Substitutions in a minibinder against a fungal Arf-GAP domain

The target was an Arf-GAP domain-containing protein from Kickxellomycotina, possibly just one domain of the full protein.

Target sequence: MQERHEKILVAMTKEPANALCADCGQPGPRWASWNIGVFLCIRCSGFHRKMGTHISKVKSISLDVWTAEQIEAIQAKGNAKVNAQYNPNAELHPPPSGDREMEQYIRNKYERRLFMTQSSRVSTPTLTHPILNGSILGPMSMDLAGP

Starting 72-residue binder: SSEEYEDLMSDILMALAVEGYSEEELAEVKRVMTPEDLREMRRRARRRGLPMDSDNKARVVKEMWEEKRRRQ

Co-folded model of the target and the binder:
Amino acid sequence: MQERHEKILVAMTKEPANALCADCGQPGPRWASWNIGVFLCIRCSGFHRKMGTHISKVKSISLDVWTAEQIEAIQAKGNAKVNAQYNPNAELHPPPSGDREMEQYIRNKYERRLFMTQSSRVSTPTLTHPILNGSILGPMSMDLAGP
Amino acid sequence: SSEEYEDLMSDILMALAVEGYSEEELAEVKRVMTPEDLREMRRRARRRGLPMDSDNKARVVKEMWEEKRRRQ
Repeated sequence: MQERHEKILVAMTKEPANALCADCGQPGPRWASWNIGVFLCIRCSGFHRKMGTHISKVKSISLDVWTAEQIEAIQAKGNAKVNAQYNPNAELHPPPSGDREMEQYIRNKYERRLFMTQSSRVSTPTLTHPILNGSILGPMSMDLAGP
Repeated sequence: SSEEYEDLMSDILMALAVEGYSEEELAEVKRVMTPEDLREMRRRARRRGLPMDSDNKARVVKEMWEEKRRRQ
């Protein structure tokens, strides 16, 4: 079973979005946060560890034993889906290059959730003011409040 | 419990990886460090007054691993 679980994780890292660290973009991530559902480089994994296990639970894809539930959890997510939730406007929040700045960036992203928008749970609750006679119409994509 | 051991070991391995330990070295640490060794690590840290953070846990485990290697 452990051999199959590792093969699943390795196969996931071959997918384009998972082939780069979810936070800094470093190629070839070998670690993951299984509860958040992202693949991470060593450096960003270290910053996740410092947040504490109440936020992020980091494991090596090769060195740690993964339970079936943990495999299912990360299979349900992946870097693309998680980043769409936590950093939907990624161009507005590019990762910094310095270690201290990157640690704060990761806390802002997952602990403080500062990059999330109202629409990151749905695809855009606020159509802004789709104005007709000064009235505000309901958001056209509000119902995409994630599941 | 077994889940607590795995979580503790994973935290320690992550801290060692940040220090630059190779995957091969990390695999060896995991192979030789038993649950009793991790209990001893906590006792050692407490006796030294070290805060029980991940870096101090990894530091004590590194010392214990070096002791085990010297006895080989």

The target's site comprised helical residues I42, S45, G46, R49 and K50, strand residues R30, W31, V58 and K59, and loop residues L63, D64 and V65. The binder faced it mainly with its first two helices. All structures and binding outcomes here were computed predictions, not measurements. Each step changed the best binder so far, called the parent sequence.

1. A17F replaced a first-helix alanine that packed against target W31 and I42. The predicted affinity conferred by A17F trailed the parent's by far. No reliable pose emerged, probably because the ring was too large for that space.

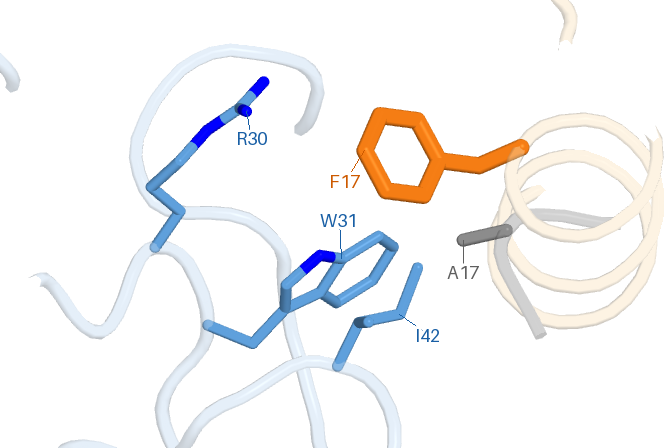
A17F near target R30, W31 and I42, with the old side chain gray, the new one orange and target residues blue. Here and below, any dashes link polar atoms that lie close in one sampled model; only those that persist from model to model count as bonds in the text.

2. S10G and D11F replaced a serine hydrogen-bonded to target D64 and an aspartate grazing target R49. The variant's predicted grip loosened sharply. Its placement was uncertain. The loss of polar groups or glycine's poor helix propensity could have contributed.

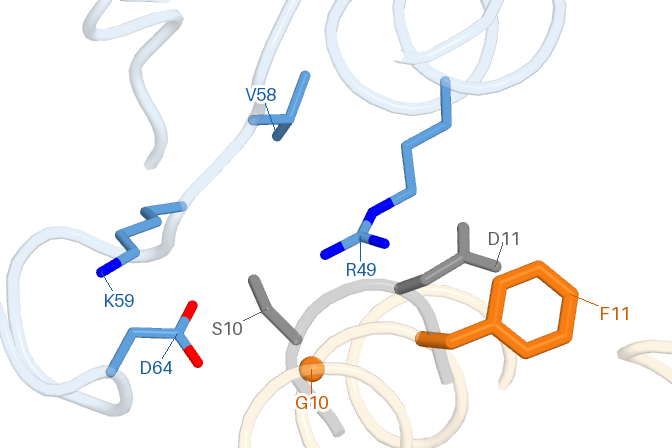
S10G and D11F near target R49, V58, K59 and D64.

3. M14Q and A17L changed a methionine lying against target W31, S45 and R49, and the alanine beside target W31 and I42. Together they appeared to disfavor binding in the model. Q14 hydrogen-bonded to target S45, R49 and the I42 backbone, while L17 kept alanine's partners. The new bonds may not have repaid the cost of burying an amide, though leucine's bulk was also suspect.

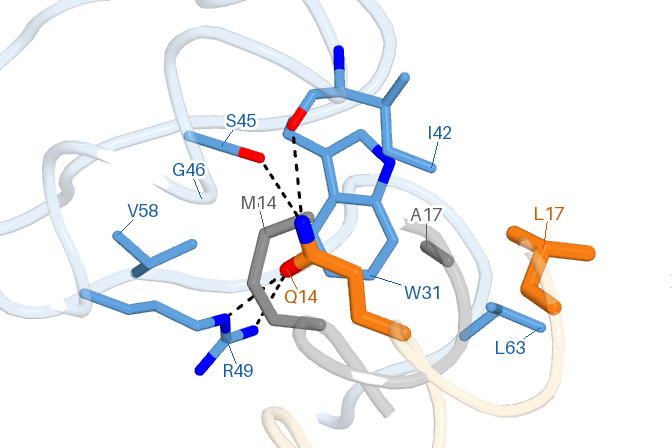
M14Q and A17L near target W31, I42, S45 and R49.

4. M14L changed the same methionine alone. Its predicted affinity exceeded the parent's, and it was carried forward. Leucine kept the packing on target W31, S45 and R49 and added V58, suggesting that its branched, nonpolar tip fitted this patch better.

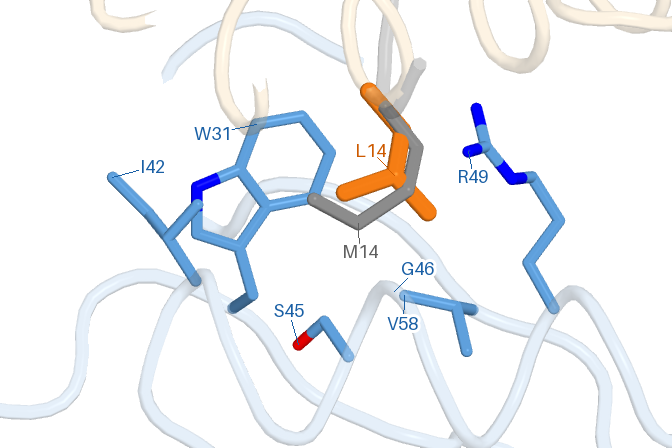
M14L near target W31, S45, R49 and V58.

5. L14Q and E23F replaced that leucine and a second-helix glutamate that formed a salt bridge with target R30 and a hydrogen bond with target S62. The modeled grip loosened greatly. Q14 hydrogen-bonded to target S45 and R49, and F23 packed on target R30, W31 and L63. These contacts apparently could not replace the leucine and the charge pair.

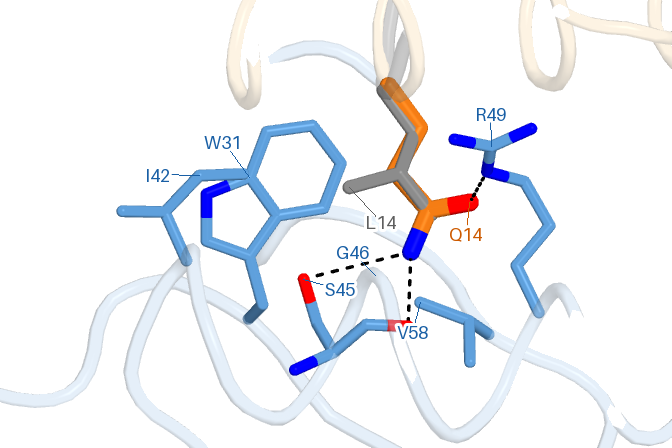
L14Q near target W31, S45, R49 and V58.

6. A15V enlarged a first-helix residue that only brushed target R49. Taken on its own, it appeared binding-neutral in the prediction and was not kept. V15 packed on target R49 and binder V18 reached target I42, but this extra contact seemed to add little.

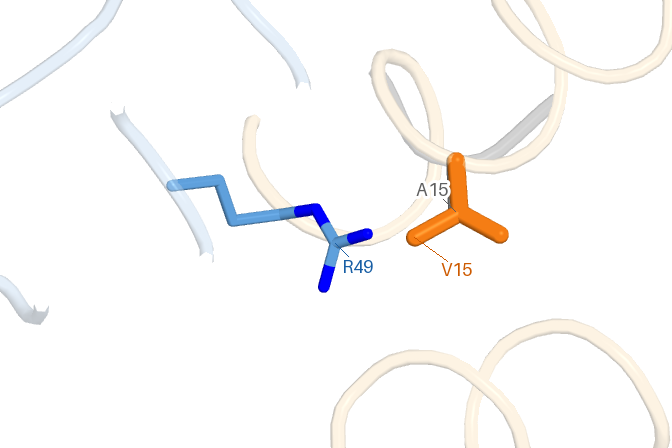
A15V beside target R49.

7. L8T and D55E changed a first-helix leucine with no stable target contact and a fourth-helix aspartate that grazed target R49. The pair's predicted affinity exceeded the parent's, and both were kept. Neither new residue touched the target consistently, and binder E6 now sat near the like-charged target D64. The contacts did not explain the gain.

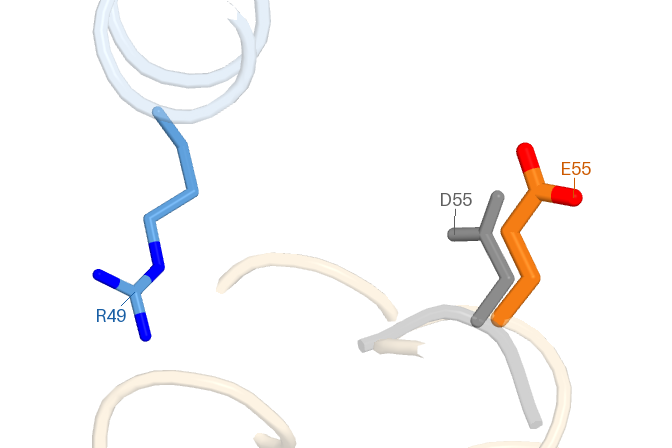
D55E with target R49.

8. L13V shortened a first-helix leucine that rested on target L63. The predicted grip loosened markedly. V13 touched target W31 instead, and binder K30 gained a salt bridge to target D64. Leucine's reach to L63 probably mattered more, and valine is also less suited to a helix.

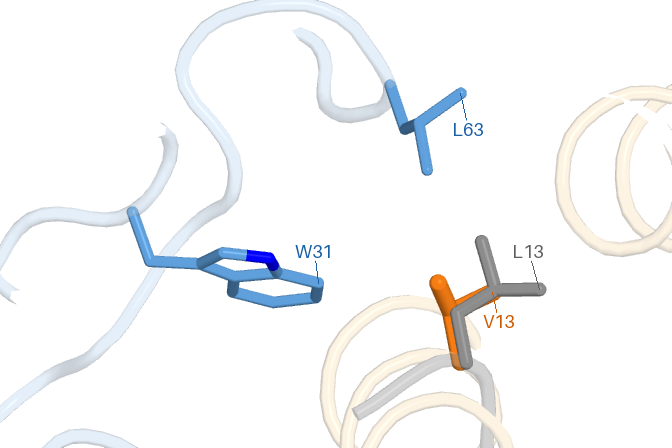
L13V near target W31 and L63.

9. D11N and L14Q replaced an aspartate, by now salt-bridged to target R49, and the leucine on target W31, S45, R49 and V58. Jointly they appeared to disfavor predicted binding strongly. N11 made just a hydrogen bond to R49, and Q14 packed only on W31 and R49. Losing the charge, the nonpolar coverage or both may have been responsible.

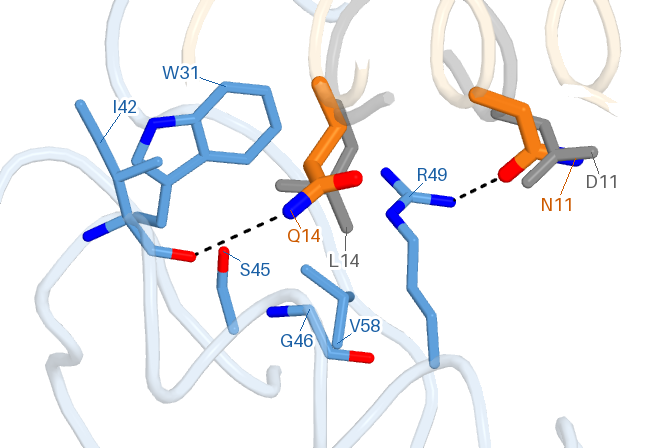
D11N and L14Q near target W31, S45, R49 and V58.

10. L14M and K30P restored methionine and replaced a second-helix lysine hydrogen-bonded to the backbone of target L63. The computed affinity fell far below the parent's. M14 kept leucine's partners, but P30 made no lasting contact. Proline may have distorted the helix, adding to methionine's disadvantage from step 4.

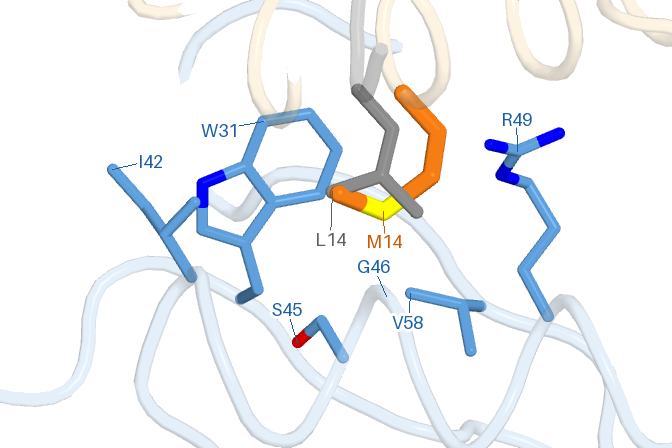
L14M near target W31, S45, R49 and V58.

11. L14I and E23G changed the leucine to its isomer and removed the glutamate side chain that engaged target R30, S62 and L63. The modeled grip loosened severely. I14 retained all of leucine's partners, whereas G23 had none. That pointed toward the glycine, although isoleucine's different shape could not be excluded.

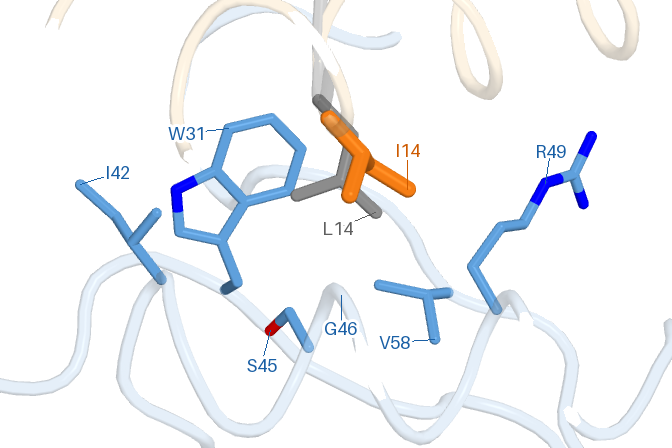
L14I near target W31, S45, R49 and V58.

12. L14T put a small polar residue in place of the leucine on target W31, S45, R49 and V58. Taken on its own, it appeared to disfavor binding heavily in the model. T14 reached only W31 and R49, and binder E23 lost its bond to target S62. Threonine was probably too short and polar to fill the patch.

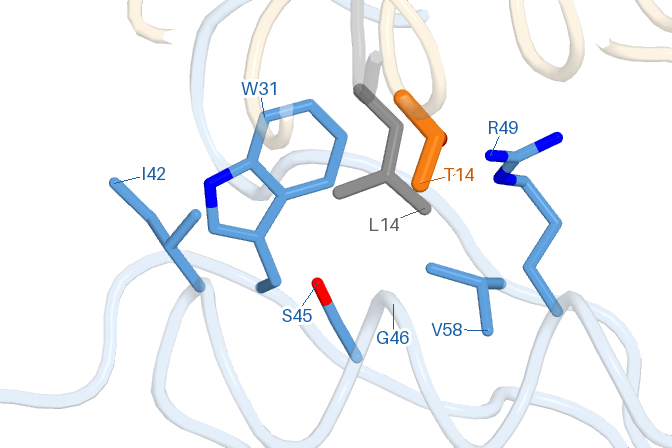
L14T near target W31, S45, R49 and V58.

13. S10H and A17V replaced the serine bonded to target D64 and the alanine, which in this parent packed on target I42. Their predicted affinity exceeded the parent's, and both were carried forward. H10 kept the D64 bond, added one to the target V58 backbone, and packed on target K59 and D64. V17 touched target W31 and I42, and binder V18 settled on target G46, R49 and K50. The broader contact plausibly outweighed the loss of binder D11's salt bridge, though neither substitution could be credited alone.

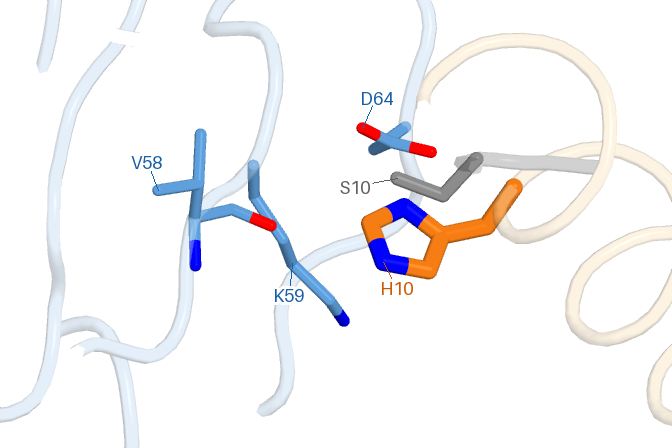
S10H near target V58, K59 and D64.

14. E6Q and V17N changed a first-helix glutamate resting on target V65 and the valine against target W31 and I42. The predicted grip loosened drastically. The binder adopted a different pose, with Q6 grazing target R49 and N17 packing only on I42. A polar amide likely suited the hydrophobic spot poorly, but E6Q may have contributed.

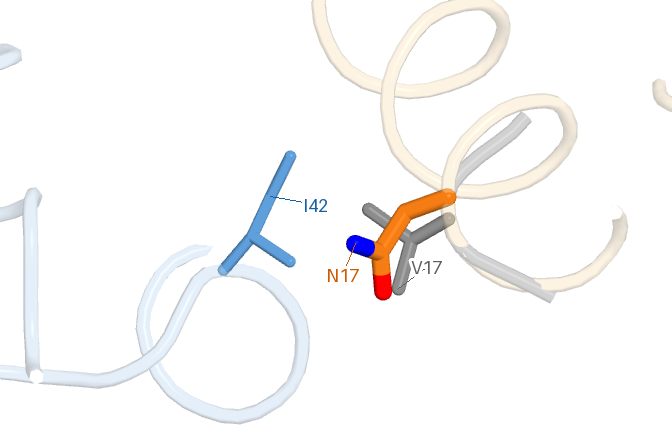
V17N beside target I42, with the parent binder laid onto the variant's pose.

15. H10W and L14N replaced the histidine engaging target V58, K59 and D64 and the leucine on target W31, R49 and V58. Together they appeared strongly unfavorable for predicted binding. No dependable pose was found. Tryptophan may have been too bulky, or asparagine too short and polar.

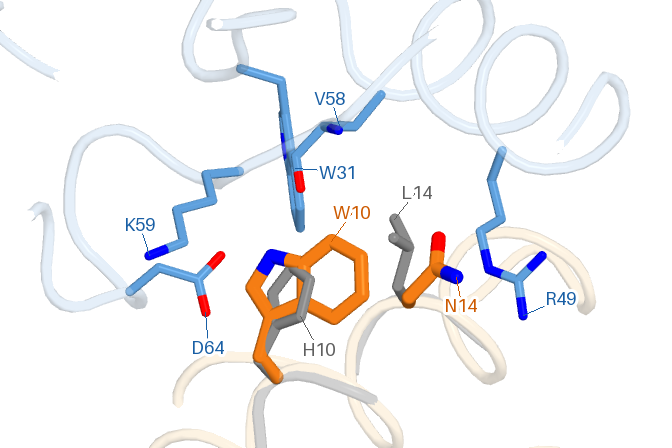
H10W and L14N laid onto the parent's pose, near target W31, R49, V58, K59 and D64.

16. L14G and E23N changed that leucine and the glutamate, which now packed on target R30 and I42 and hydrogen-bonded to target W31. The predicted affinity trailed the parent's by a wide margin. The binder could not be placed reliably. Glycine presumably left a cavity, while asparagine lacked glutamate's reach and charge.

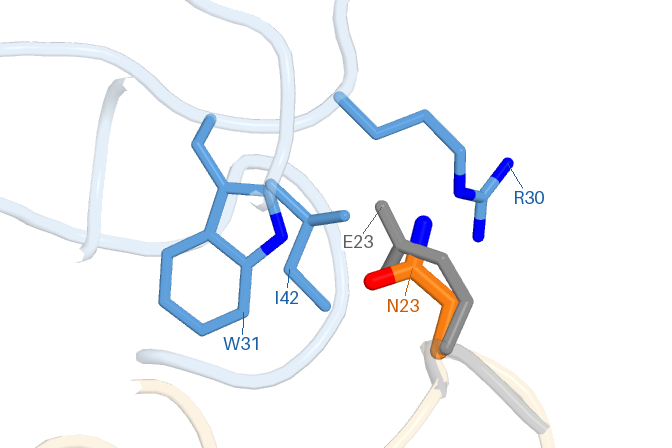
E23N laid onto the parent's pose, near target R30, W31 and I42.

17. V17L lengthened the valine between target W31 and I42. The modeled grip loosened sharply. No convincing pose remained, suggesting little spare room here. Leucine had been accommodated in step 3, but among different neighbors and also with weaker predicted binding.

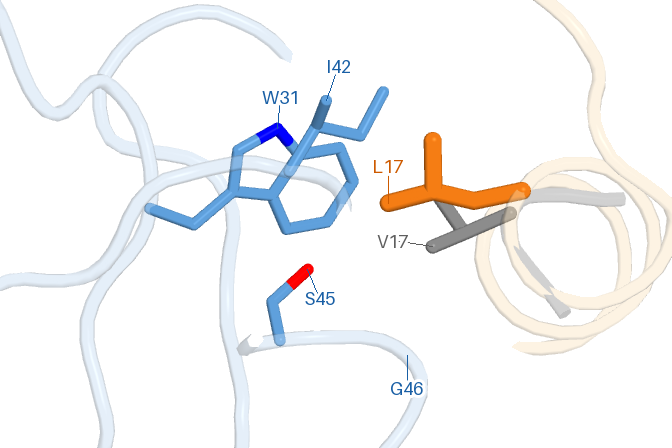
V17L laid onto the parent's pose, near target W31, I42, S45 and G46.

18. A27M extended a second-helix alanine that lightly touched target L63. Taken on its own, it appeared binding-neutral in the model and was not kept. M27 packed on L63 while binder E23 lost contact with target I42, so the changes may have cancelled.

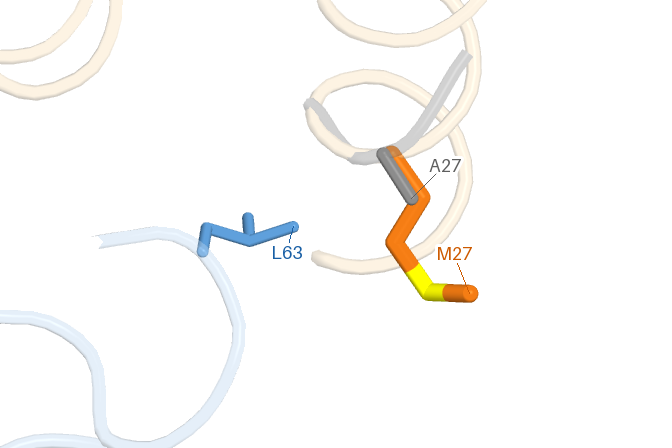
A27M beside target L63.

The best design came from step 13 and carried L8T, S10H, M14L, A17V and D55E. Its interface was modeled with confidence, and its predicted binding was far better than that of the starting binder.

Final binder: SSEEYEDTMHDILLALVVEGYSEEELAEVKRVMTPEDLREMRRRARRRGLPMDSENKARVVKEMWEEKRRRQ

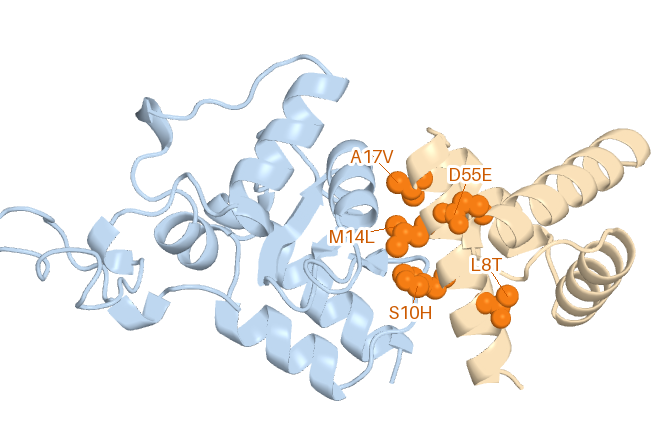
The final complex, with the target pale blue, the binder pale orange and side chains differing from the start as orange spheres.

The predictions favored a closely fitted, nonpolar face on the binder's first helix: L13 on target L63, L14 on target W31, R49 and V58, a small residue such as V17 against target W31 and I42, and V18 over target G46, R49 and K50. Beside it, binder H10, gained together with V17, supplied hydrogen bonds to target D64 and the V58 backbone. On the second helix, the best design retained a long acidic E23 near target R30 and W31, L26 on target W31, and K30 bonded to the target L63 backbone.

The predictions argued against shortening binder L13, placing polar or tiny residues at 14, or going beyond valine's size at 17. Variants that replaced E23 or put glycine or proline in the contact helices also fared badly, though always alongside a second substitution. Extra packing at binder positions 15 and 27 brought no predicted benefit.